Tuning a minibinder against a PTS EIIA type-4 domain

The surface this binder covers is mostly helical, with a hydrophobic patch of leucine, isoleucine and phenylalanine alongside polar and charged side chains. It belongs to a PTS EIIA type-4 domain-containing protein from Lachnospiraceae, and the sequence may be just one domain.

Target: MKYYKPETVNENLPGIILLSHGPFAVSLLDTARMLFGDAENLAAFSFEEGDDADQYRETFEETIDAFPEGTLILVDLFGGTPCNQVMRYVQERERPLEVVGGMNLPMLLNAVIAREKKNGKEFSLDTVENGKNGIFRVDVERFLQSDDEDEDE

Starting binder, 94 residues: SEETAIDRARAIELFDDIIETLENWPGLSEDIISWAEDLKSGFKKGRPLKLLIILLKMLRLNVYNAGPNNPYSIEARELLKELIRIIRRLKRRQ

Every structure and binding effect here is predicted by computation, not measured. The binder docks through its second and third helices and the loop between them. All changes are in the binder, and each mutant is made from and compared with the baseline, the best design up to that point.

1. D31N and K45R sit on helix 2. Asp31 hydrogen-bonds to target Asn133 but lies against the like-charged Glu129, while Lys45 forms a salt bridge with target Glu116. Predicted binding is greatly improved, and this becomes the baseline. Asn31 hydrogen-bonds to target Asp126, Asn130 and Asn133, and Arg45 keeps the bridge. A neutral amide plausibly suits this acidic spot better than a carboxylate, though neither change is tested alone.

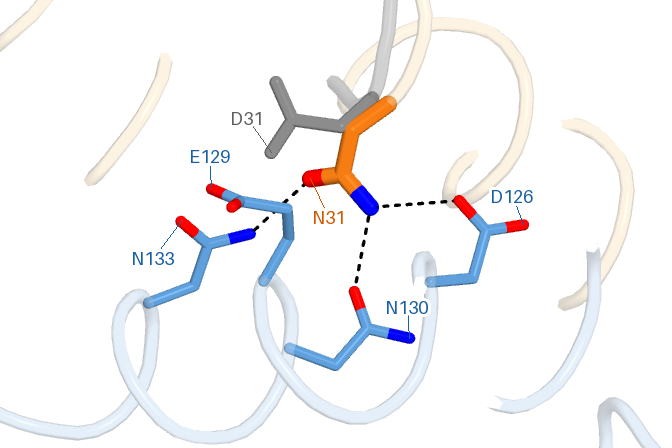
D31N beside target Asp126, Glu129, Asn130 and Asn133, with the old side chain gray, the new one orange and the target blue. Dashes in these pictures mark polar contacts in a single prediction; a bond that most other predictions lack is treated as absent in the text.

2. W25F, G42A and I54V come together. Loop residue Trp25 has no lasting target contact, Gly42 on helix 2 grazes target Ile113, and Ile54 on helix 3 rests against target Leu35 and Glu153. The mutant ranks better, so all three are kept. Ala42 and binder Leu39 now meet Ile113, Val54 only brushes Leu35, and Phe25 stays off the target. Snugger packing around Ile113 may explain the gain, but the credit can't be divided.

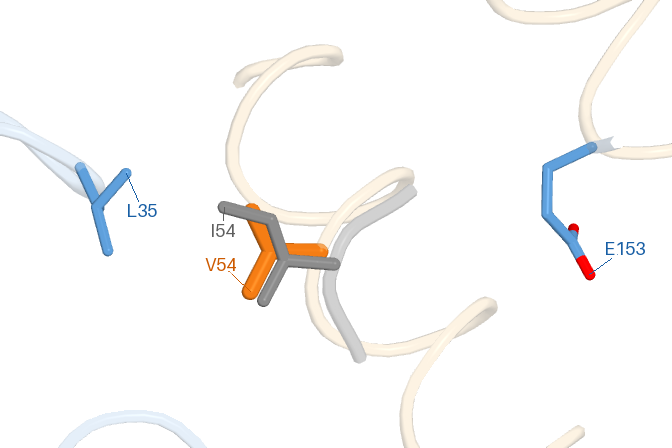
I54V with target Leu35 and Glu153.

3. D38S and L39V alter helix 2, and L55Y helix 3. Asp38 lies against target Ala114 and pairs with Lys118, while Leu39 and Leu55 touch target Ile113 and Leu109, respectively. By the model, this mutant is far less likely to bind. It yields no reliable docked structure to inspect. A lost salt bridge, a shortened leucine or a crowding tyrosine could each contribute.

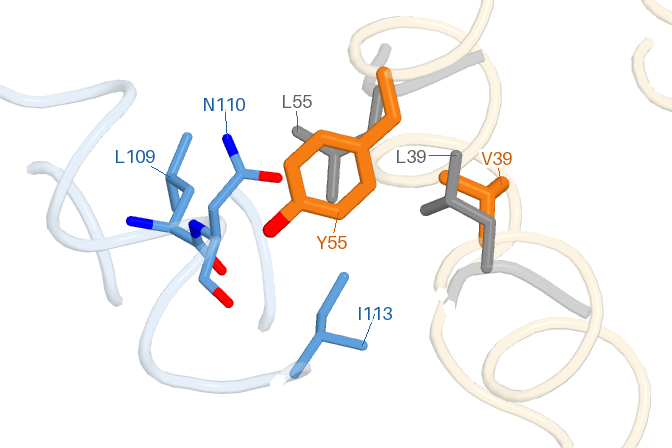
L55Y and L39V with target Leu109, Asn110 and Ile113.

4. R47K changes the loop arginine that forms a salt bridge with target Glu116. Predicted binding is essentially unchanged, and the baseline stands. Lysine makes the same bridge, so either positive side chain seems adequate.

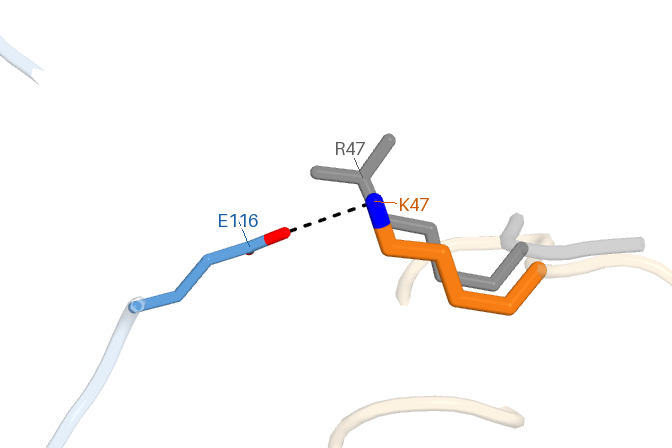
R47K with target Glu116.

5. L61E replaces a helix 3 leucine that leans on target Phe136. This ranks better and is carried forward. Glu61 still touches the ring and adds a salt bridge to target Arg142, while binder Met58 and Asn62 also gain contact with Phe136. Glutamate probably fits because its methylenes can lie along the ring while its charged tip reaches the arginine.

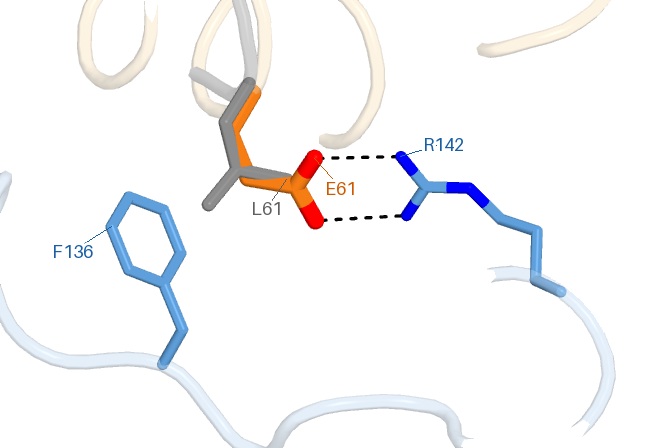
L61E with target Phe136 and Arg142.

6. R45Y swaps out an arginine that both lies against target Glu116 and pairs with its charge. The ranking hardly moves, so Arg45 stays. Tyrosine only skims Glu116, and binder Ser41 gains a hydrogen bond to target Lys117. The lost bridge appears dispensable, perhaps because binder Arg47 also pairs with Glu116.

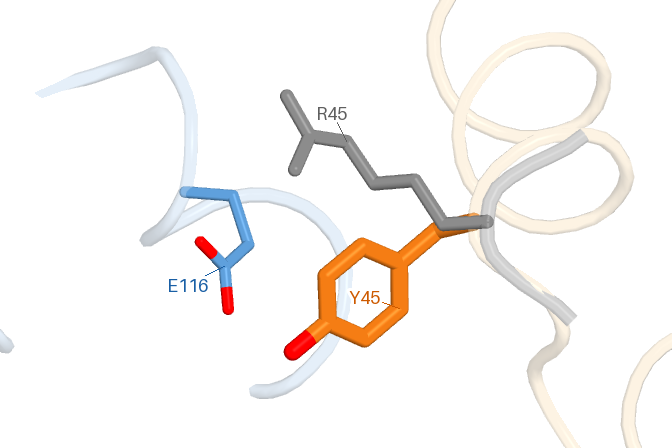
R45Y with target Glu116.

7. R47K comes up again on the newer baseline, where Arg47 touches target Ile113 as well as bridging to Glu116. The model finds it about as likely to bind, and arginine is retained. Lys47 keeps the bridge but leaves Ile113, whose backbone now hydrogen-bonds to binder Arg45. The two positive residues again look interchangeable at position 47.

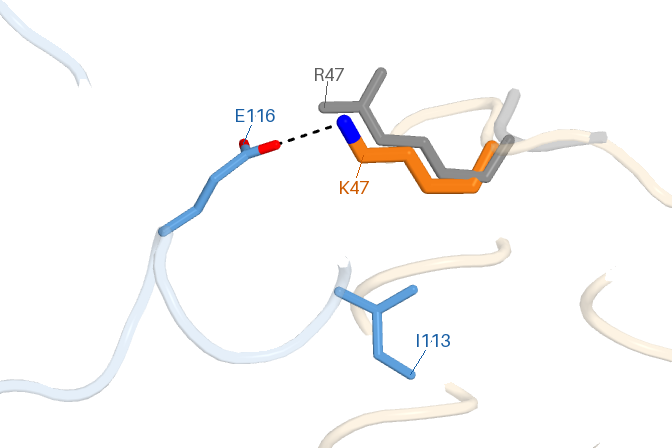
R47K with target Ile113 and Glu116.

8. K50F is early in helix 3, where Lys50 lies along target Leu35 and hydrogen-bonds to the backbone of Met34. Predicted binding is reduced. Phe50 contacts target Leu35 and Glu153 but cannot make that hydrogen bond, and binder Leu55 loses hold of target Leu109 and Asn110. The ring may both remove a polar anchor and nudge the helix out of place.

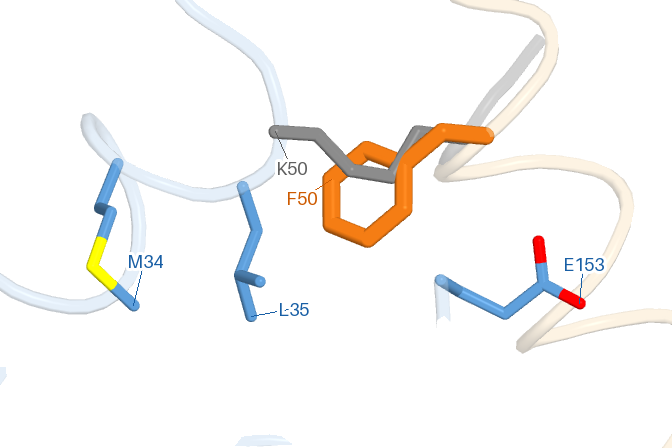
K50F with target Met34, Leu35 and Glu153.

9. K50Y and L51E change that same lysine and its neighbor, a leucine nestled among target Leu35, Phe36, Leu109 and Ile113. The pair ranks far worse. Tyr50 moves to Phe36 and lacks the Met34 bond, Glu51 keeps only Phe36 and Ile113, and binder Pro48 and Leu55 lose contacts too. Burying a charge in a hydrophobic pocket is probably costly, although an aromatic at 50 may do harm of its own.

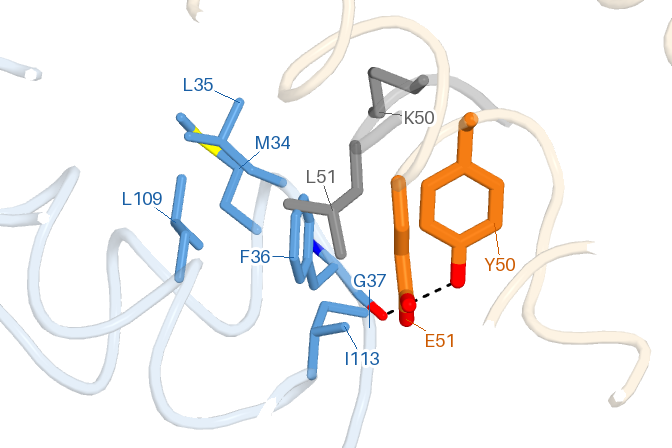
L51E and K50Y with target Met34, Leu35, Phe36, Leu109 and Ile113.

10. D38A and M58Q involve the aspartate paired with target Lys118 and a helix 3 methionine that sits against target Pro106 and Phe136. Predicted binding drops sharply. Ala38 has no salt bridge, and Gln58 turns to target Gly134 and the Asn133 backbone. Binder Glu61 and Asn62 also come away from Phe136. Either the lost charge pair or the lost hydrophobic packing could be responsible.

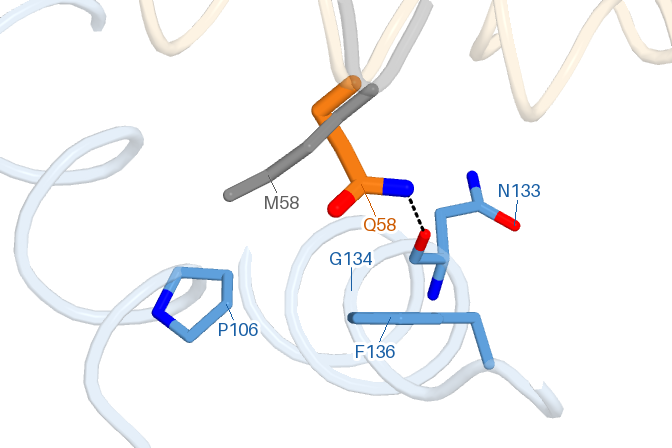
M58Q with target Pro106, Asn133, Gly134 and Phe136.

11. V54T puts a hydroxyl on a residue that only brushes target Leu35. It ranks about level with the baseline, which keeps valine. Threonine is similar in shape and makes the same glancing contact, suggesting that little depends on it.

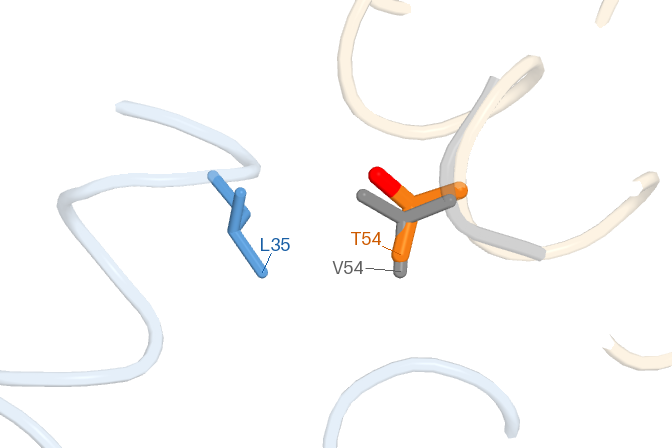
V54T with target Leu35.

12. K50R, L51V and E61D are all conservative changes on helix 3. Lys50 bonds to the target's Met34 backbone, Leu51 fills the hydrophobic pocket, and Glu61 spans target Phe136 and Arg142. The model rates this mutant less likely to bind. Arg50 keeps the backbone bond and adds one to target Leu35, but Val51 falls short of target Leu109 and Ile113, and Asp61 loses the salt bridge. Lost reach at 51 or 61 is a reasonable explanation, though no change is isolated.

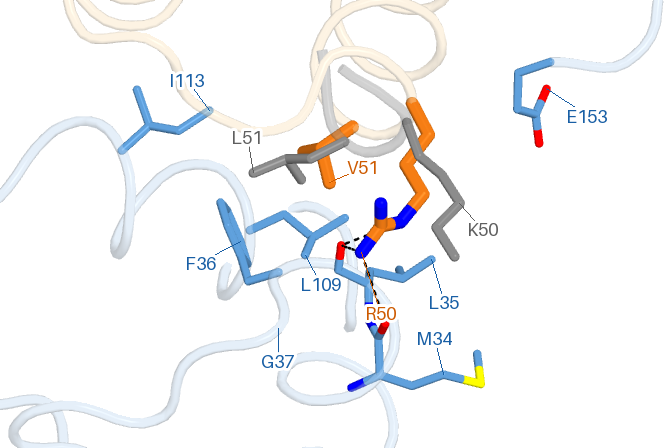
L51V and K50R with target Met34, Leu35, Phe36, Leu109, Ile113 and Glu153.

13. R60M replaces a helix 3 arginine that has no persistent contact with the target. Predicted binding stays about where it was, as does the baseline. Methionine finds no partner either, consistent with a position outside the main interface.

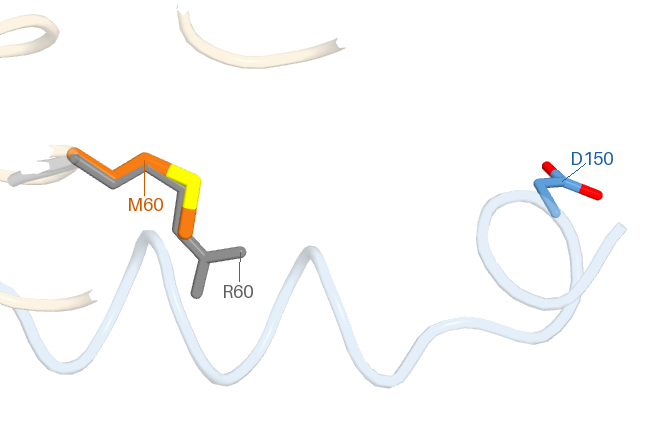
R60M with target Asp150.

14. I32M and R60K change a helix 2 isoleucine that grazes target Asn133 and that same unengaged arginine. There is no real difference in rank, and neither is kept. Met32 is equally peripheral, while Lys60 forms a salt bridge with target Asp148. That residue is in the acidic tail, which may be too mobile for the pairing to matter.

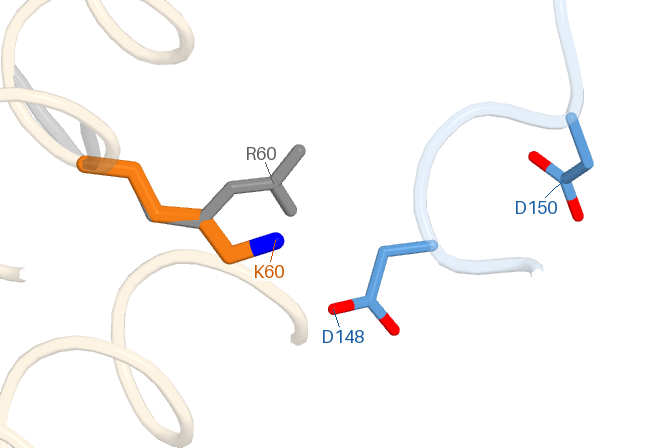
R60K with target Asp148 and Asp150.

15. P48G and Y64V affect the loop proline resting on target Phe36 and the helix 3 tyrosine lying against target Arg142. This mutant ranks worse. Neither replacement holds a contact with the target, and binder Glu61 loses its bridge to Arg142. Glycine may loosen the loop, and tyrosine may have been steadying the arginine, but the two effects can't be separated.

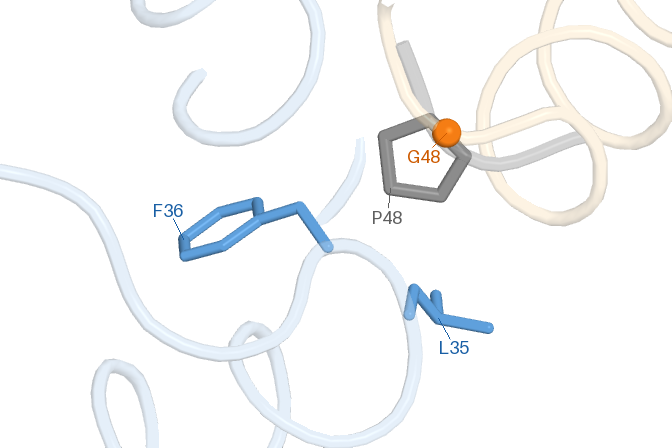
P48G with target Leu35 and Phe36.

16. T4D is on helix 1, where Thr4 makes no lasting target contact. Predicted binding is effectively unchanged, so threonine stays. Aspartate touches nothing on the target either, as expected this far from the interface.

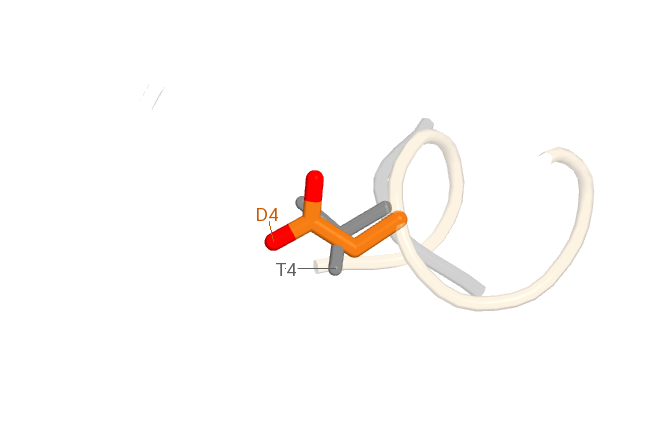
T4D, with no target residue near enough to draw.

The best design is the baseline set by mutant 5, carrying W25F, D31N, G42A, K45R, I54V and L61E. It ranks far better than the start, and its interface is predicted with confidence.

Final binder: SEETAIDRARAIELFDDIIETLENFPGLSENIISWAEDLKSAFKRGRPLKLLIVLLKMLRENVYNAGPNNPYSIEARELLKELIRIIRRLKRRQ

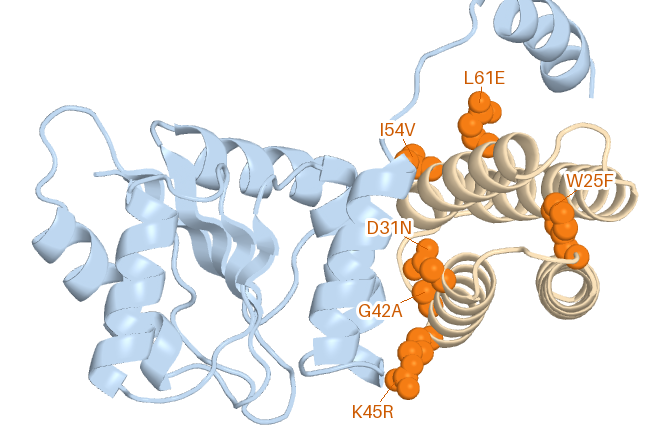
The final complex, with the target pale blue, the binder pale orange and side chains that differ from the start as orange spheres.

For this target, the predictions favor a hydrophobic center with well-matched polar edges. In the center, binder Leu51 fills the pocket of target Leu35, Phe36, Leu109 and Ile113, supported by binder Ala42, Pro48 and Leu55. Binder Met58 covers target Pro106 and Phe136. Trp35 on the binder meets target Asn110 and Asn133, but is never varied.

At the edges, the favored binder has a neutral amide at 31 beside target Asp126 and Glu129, an aspartate at 38 for Lys118, and a positive side chain at 47 for Glu116. It also has a hydrogen-bond donor at 50 for the target's Met34 backbone, and a glutamate at 61 with a tyrosine at 64 for Arg142. The benefit of Glu61 and the cost of Phe50 are shown by single changes, while most other preferences are inferred from combined mutants.

Binder positions 4, 32, 45, 54 and 60 tolerate the changes tried. The predictions argue against an aromatic at 50 and, more tentatively, against a charged or shorter residue at 51, a polar one at 58, or smaller side chains at 38, 48, 61 and 64.